Designing a helical minibinder for UPF0235 protein A2401_02300

How can a pair of helices grip a surface that offers little oily area? The site on the target, the bacterial UPF0235 protein A2401_02300, consists mostly of strands, with a few isoleucines and valines among many amide and charged side chains. A binder that covers these polar groups displaces water from them, and has to repay that cost with close packing, hydrogen bonds or salt bridges.

Target sequence: MRINVNAKPNAREEKVEKIDEQNYVVSVKEPPIKGKANEAIRNALAVYFKIGSSRVKIVSGYSSRNKIVEITQQQNC

Starting binder, 83 residues: SKKQIKILRKLIKDLKREKKEAKRNIKRNKKKIKRLKKEKPSKDNKDIIRFLKTMIKLLKREIRKVNKKIDKYEKKIIRLKNA

The two are predicted to dock like this:
């Protein structure tokens, strides 16, 4: 399953907001430096979907606030 | 070998499914942009429209990458059949 993510780094709080079935806004406290925000985004989504962080992959938009993220379900692996 | 060709055909099938899903994502985002433009203007709606437009461009780029992978695997199948 792939979702579209609008990232907000340097936020005051960590937050995952669902816009619709495929579009999410993810706020993280970490700066957008050396992958810190990307790791925080993966972890925030893992908590939100109640899955392991290894099942959350940024597949496009690594250096952009707009990303495509893949969510993998365990039973289909 | 026949086993390698079977694996490559499965990978192509999965890539074609991925491409179809990306096309549906683009279509849904275009519909949502159209709906948001009809609502009362707001900063939030303008930010969402900008996000969705950027996502459409990114999804189109991903489709081009998928097409290149499919072409590469199809050519590999031809080479394995001729070996």
């Amino acid at each position: 399953m792939r979702i579209n993510v609008n990232a907000k780094p340097n936020a005051r709080e960590e937050k995952v907001e669902k816009i619709d079935e495929q579009n999410y806004v993810v706020s993280v406290k970490e700066p957008p430096i050396k992958g810190k925000a990307n790791e925080a985004i993966r972890n925030a989504l893992a908590v939100y979907f109640k899955i392991g962080s290894s099942r959350v992959k940024i597949v496009s938009g690594y250096s952009s606030r707009n990303k495509i993220v893949e969510i993998t379900q365990q039973q289909n692996c | 070998s026949k086993k390698q060709i079977k694996i490559l055909r499965k990978l192509i099938k999965d890539l074609k499914r991925e491409k179809k899903e990306a096309k549906r994502n683009i279509k849904r985002n275009k519909k949502k942009i159209k709906r948001l433009k009809k609502e009362k203007p707001s900063k939030d709606n303008k930010d969402i429209i900008r996000f969705l437009k950027t996502m459409i461009k990114l999804l189109k780029r991903e489709i081009r990458k998928v097409n290149k992978k499919i072409d590469k695997y199809e050519k590999k199948i031809i080479r394995l059949k001729n070996a």

All structures and binding outcomes here are computed predictions, and none has been measured in an experiment.

In the starting model, binder helix 1 supplies mainly polar contacts: its E18 and K32 form salt bridges with target R2 and D20, while its N25, R28 and N29 hydrogen-bond to target N4, Q22 and N23. Helix 2 lays F51, T54, M55, L58, L59 and E62 against the target's strands. Every mutation is in the binder, and each round is built on and compared with the current lead, the best design so far.

1. What does D44R do at a helix 2 position where aspartate has no lasting contact with the target? It brings a predicted gain and becomes the current lead. The new arginine forms a salt bridge with target E17, probably helping because a long, positive side chain can reach an acid that aspartate would tend to repel.

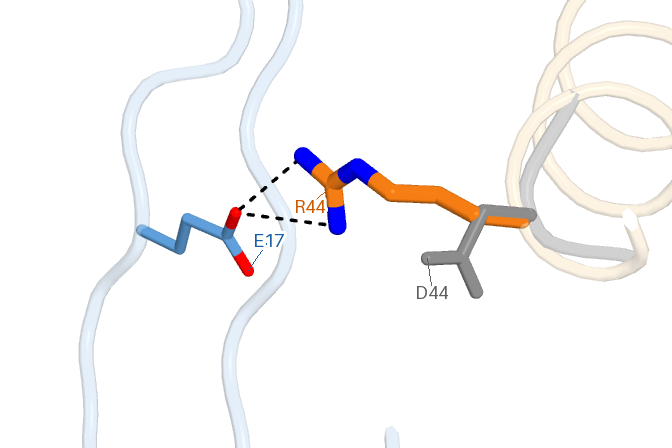
D44R beside target E17, with the old side chain in gray, the new one in orange and the target in blue. In every panel, a dashed line is a polar contact in that particular model; a bond that most other predictions lack is treated as absent in the text.

2. How does K6R+R28K+M55A+E62Y fare? Binder K6 is off the interface, R28 hydrogen-bonds to target Q22, M55 rests against target N4, N66, K67 and I68, and E62 hydrogen-bonds to target S60. The variant comes out far behind in the prediction and cannot be placed reliably on the target. This round alone cannot show which mutation is responsible.

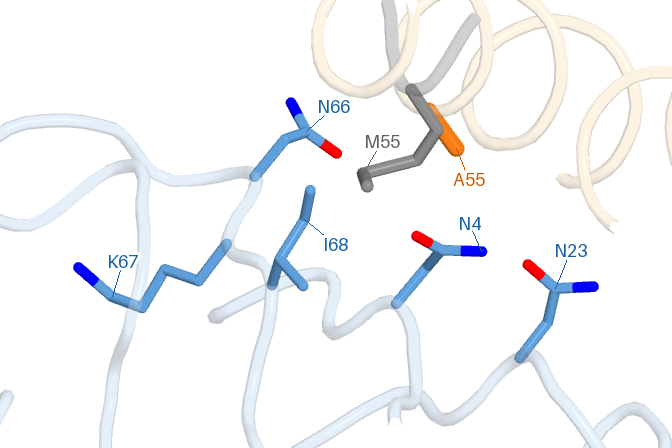
M55A with target N4, N23, N66, K67 and I68.

3. What happens with E62Y alone, replacing the helix 2 glutamate that bonds to target S60? Predicted binding is much weaker, with no dependable bound arrangement. A bulky ring may be unable to reproduce the carboxylate's fit against the serine. This mutation could account for the previous loss without help from its companions.

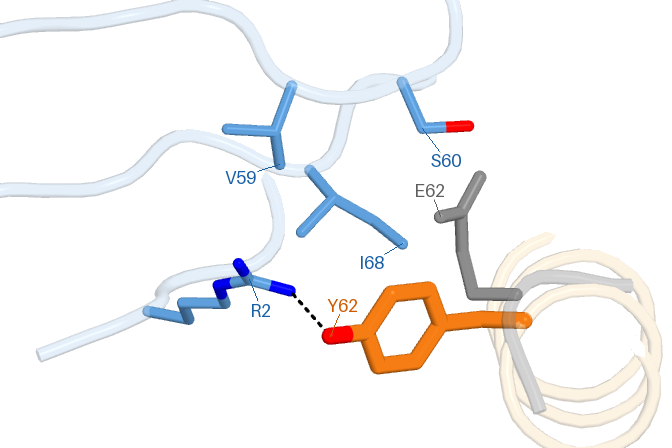
E62Y with target R2, V59, S60 and I68.

4. What comes of K6R+K31A+T54A+L59N? Neither helix 1 lysine has a regular target partner, while on helix 2, T54 touches target N66 and L59 touches target I68. This is a better predicted binder, and all four mutations enter the current lead. Binder A54 still meets target N66, and binder N59 now hydrogen-bonds to target N4. Pairing amide with amide is a plausible source of the gain, though the mutations are not separated here.

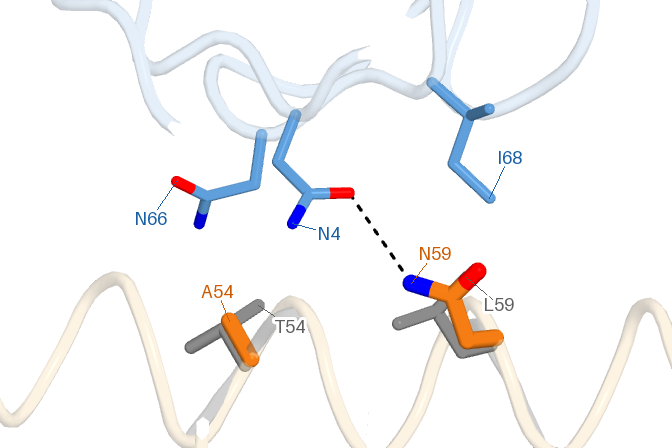
L59N and T54A with target N4, N66 and I68.

5. Where does E18D+F51I+M55S+N59E stand? Binder E18 pairs with target R2, and F51 covers target N4, V5, N6, I19 and N23. Binder M55 lies against target N4, N66 and K67, and N59 bonds to target N4. The result is a large predicted loss, with the binder's placement uncertain. Shrinking two packing residues while adding a nearby charge may disrupt the middle of the interface.

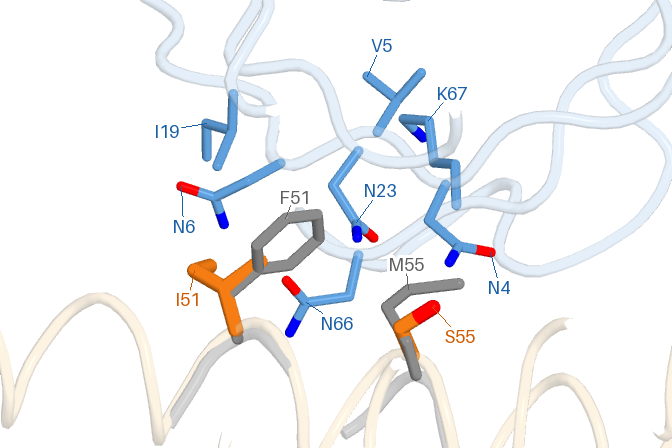
F51I and M55S laid onto the lead's pose, near target N4, V5, N6, N66 and K67.

6. How does N59S compare, with serine replacing the asparagine that bonds to target N4? It comes out behind in the prediction. The serine only grazes target I68, and target N4 loses its hydrogen bonds to both binder positions 59 and 25. Asparagine's greater reach seems to support a small network linking both helices to the target.

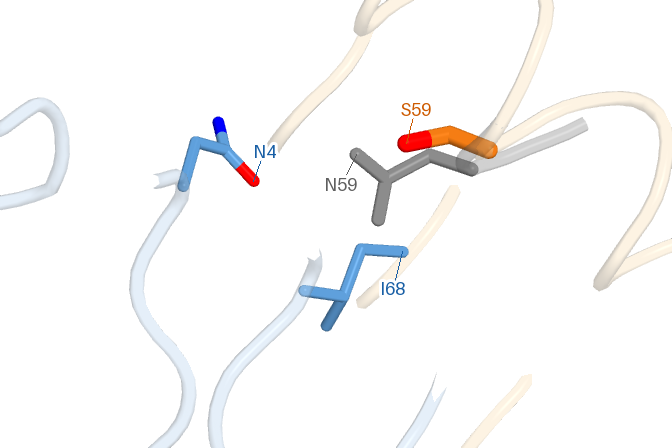
N59S with target N4 and I68.

7. What is the effect of F51Y, which adds a hydroxyl to the ring lying over target N4, V5, N6, I19 and N23? The variant is a far poorer predicted binder, and no trustworthy complex emerges. The ring probably occupies a snug space, where the extra hydroxyl either clashes or is buried without a partner.

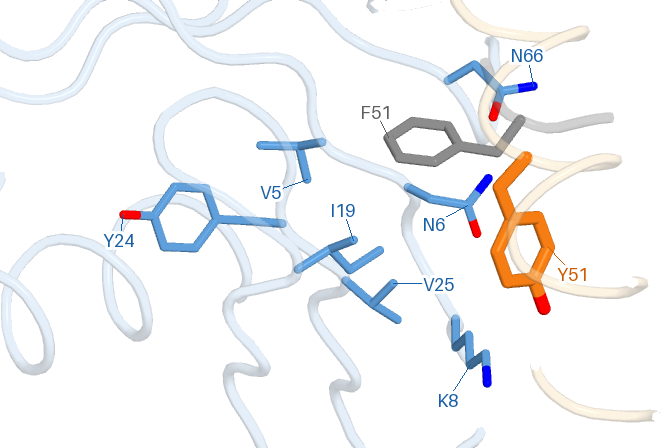
F51Y with target V5, N6, I19, Y24 and V25.

8. Does anything change with E18D, which shortens the helix 1 acid paired with target R2? Predicted binding is about the same, so the current lead keeps glutamate. Aspartate preserves the salt bridge but not the packing against the arginine, suggesting that charge matters more than length here.

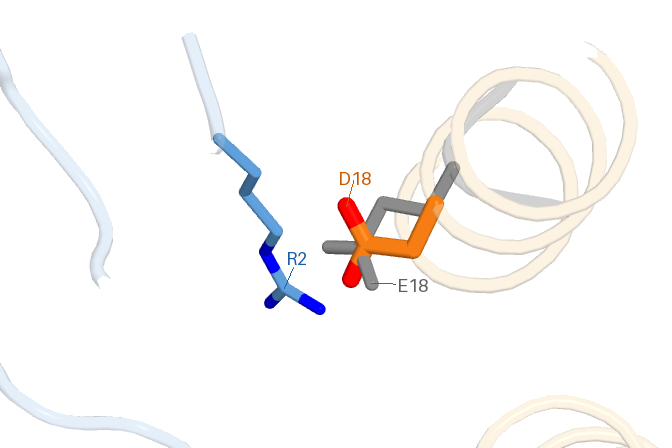
E18D beside target R2.

9. What follows from N25Q+R44Q? Binder N25 bonds to target N4 and touches target Q22, while R44 pairs with target E17. A large predicted loss follows, with no reliable model of the contacts. The longer amide may misalign the hydrogen bond, and glutamine at position 44 cannot form a salt bridge, but their shares of the loss are unknown.

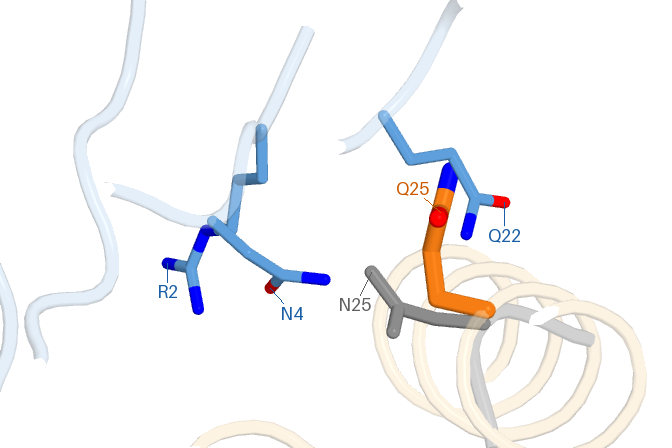
N25Q laid onto the lead's pose, with target R2, N4 and Q22.

10. How does the design respond to E18I+R24Q+R44M+F51K? Binder E18 and R44 pair with target R2 and E17, F51 covers the patch around target V5, and binder R24 has no consistent partner. Predicted binding is far weaker, and the docking is uncertain. Removing both salt bridges and putting a charge in the ring's place could each contribute.

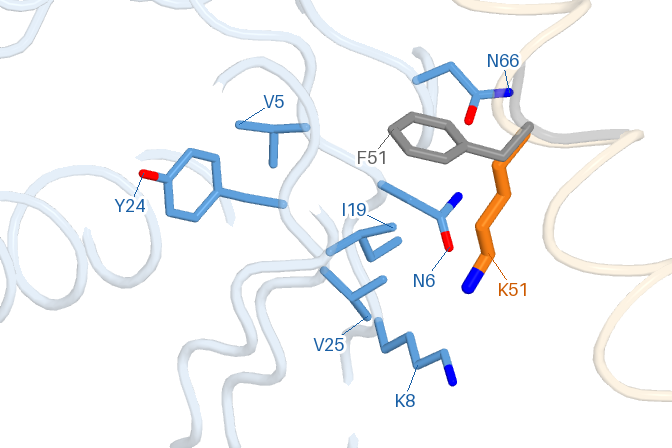
F51K laid onto the lead's pose, near target V5, N6, K8 and I19.

11. What about R24Y+N25L+F51Y+A54Q? Binder R24 is off the interface, N25 bonds to target N4, F51 sits over target V5 and its neighbours, and A54 touches target N66. The variant falls far behind in the prediction, without a convincing bound position. F51Y causes a large loss by itself in round 7, so little can be learned about the other three.

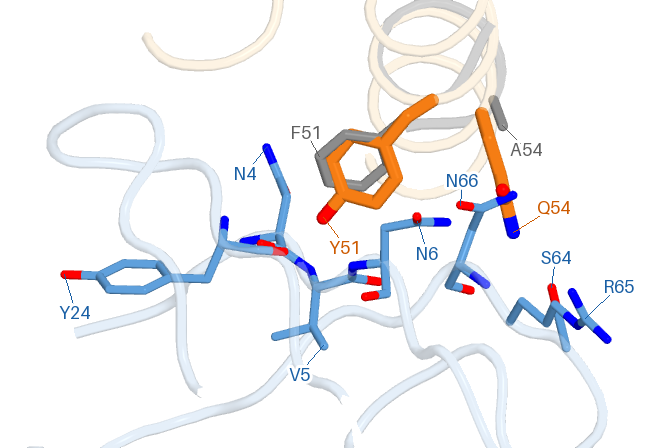
F51Y and A54Q laid onto the lead's pose, near target N4, V5, N6, R65 and N66.

12. What does D14K+R28K do on helix 1? Binder D14 makes no sustained target contact, whereas R28 touches and hydrogen-bonds to target Q22. The pair comes out ahead in the prediction and is carried into the current lead. Binder K14 also lacks a regular partner, and K28 leans on target Q22 without the hydrogen bond. These contacts do not explain the gain.

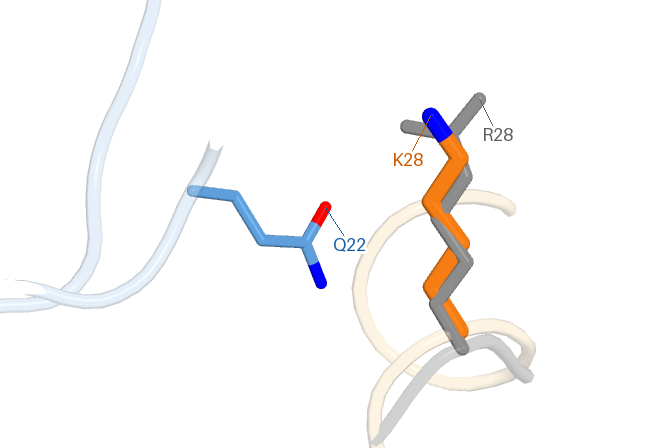
R28K beside target Q22.

13. How does K65Q+Y73N turn out, changing two helix 2 residues with no persistent target contact? It gives a large predicted loss. Neither replacement engages the target, and binder M55 even gains contact with target I68, so the contacts offer no explanation. An effect on the binder's own fold is possible, since asparagine is a poor helix former.

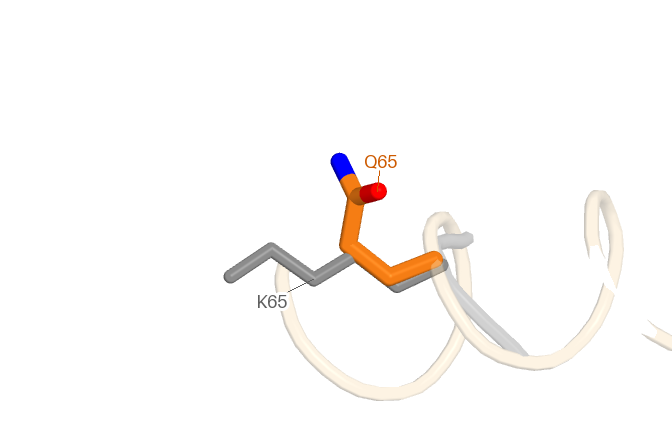
K65Q, with the old binder laid onto the new pose and no target residue near enough to draw.

14. What results from F51H+L58W? In the current lead, F51 meets target N4, V5, N6 and N23, and L58 nestles against target S60, K67 and I68. This is a much poorer predicted binder, with no well-defined position on the target. Histidine may be too polar for its patch, tryptophan too bulky for its own, or both.

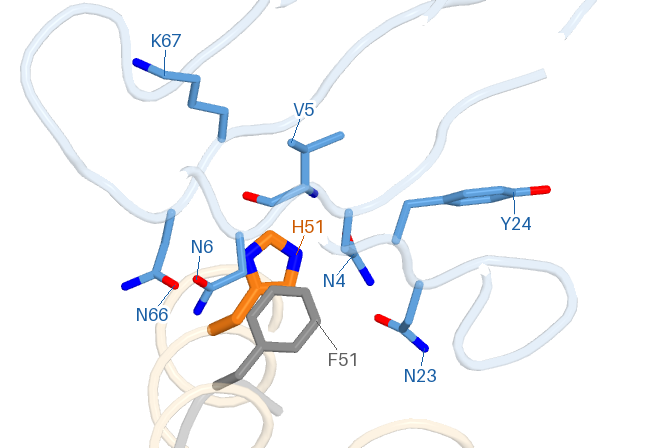
F51H with target N4, V5, N6 and N23.

15. Where does I48N+M55K land? On helix 2, I48 just brushes target I19, and M55 lies against target N4, N66 and K67. The pair lands far behind in the prediction, leaving the new contacts unresolved. Lysine near target K67 could be repelled, and asparagine could unsettle the helix, though neither is tested alone.

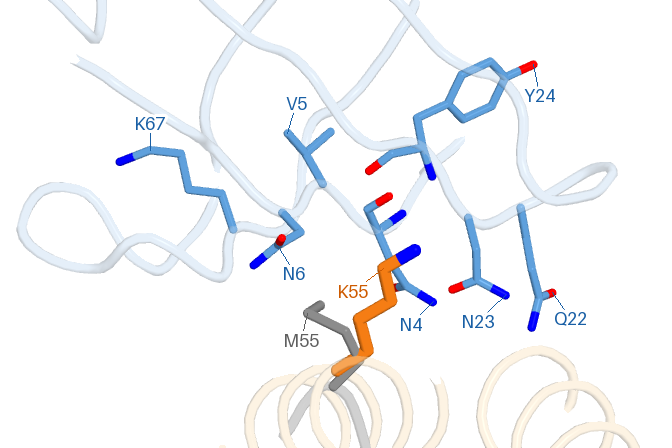
M55K laid onto the lead's pose, near target N4, N6, N23 and K67.

16. What does M55A do alone, trimming the side chain that touches target N4, N66 and K67? Predicted binding is essentially unchanged, and the current lead retains methionine. Alanine keeps only the contact with target N4, but binder F51 now also reaches target Y24 and V25. The ring's extra packing may offset what is lost.

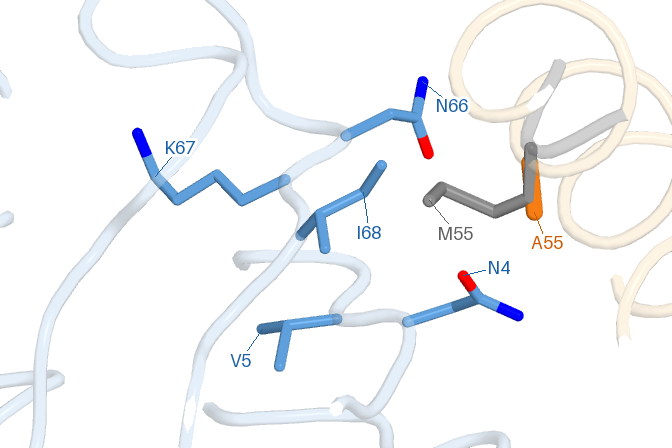
M55A with target N4, V5, N66, K67 and I68.

17. How does E18K+L58V compare? Binder E18 forms the salt bridge with target R2, and L58 contacts target S60, K67 and I68. Predicted binding is much weaker. The lysine puts a positive charge beside target R2, and the valine reaches only target I68. Binder E21 and E62 also lose their packing against target R2 and S60, respectively. Repulsion and sparser packing are both plausible causes.

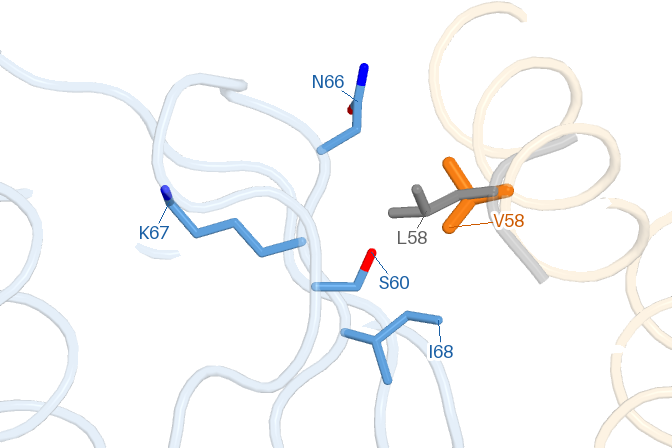
L58V with target S60, N66, K67 and I68.

The best design overall is the lead from round 12, carrying K6R+D14K+R28K+K31A+D44R+T54A+L59N. It is a far better predicted binder than the start, and its interface is modelled with confidence.

Final sequence: SKKQIRILRKLIKKLKREKKEAKRNIKKNKAKIKRLKKEKPSKRNKDIIRFLKAMIKLNKREIRKVNKKIDKYEKKIIRLKNA

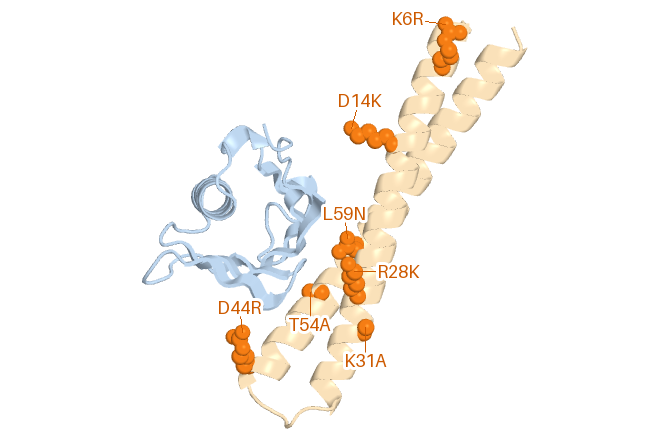
The final complex, with the target in pale blue, the binder in pale orange and side chains that differ from the start as orange spheres.

For this target, the predictions favor a compact hydrophobic contact surrounded by matched polar groups. On binder helix 2, they favor phenylalanine at 51, over target N4, V5, N6 and N23. Leucine at 58 covers target S60, K67 and I68, although it is only ever changed alongside another mutation. Binder position 55 accepts methionine or alanine, and alanine suffices at 54.

Among the polar contacts, the predictions favor asparagines at binder 59 and, less certainly, 25, both bonding to target N4. They also favor glutamate at binder 62 for target S60, arginine at binder 44 for target E17, and either acid at binder 18 for target R2. In the final model, binder E21 bonds to the backbone of target R2, K28 rests on target Q22, N29 bonds to target Q22 and N23, and K32 pairs with target D20.

The clearest things to avoid, each a predicted loss on its own, are tyrosine at binder 51 or 62 and serine at 59. Combined mutations also argue for caution with positive charge at binder 18 or 55, a change of size at 58, and changes at 65 and 73, even though those two positions lie outside the modelled interface.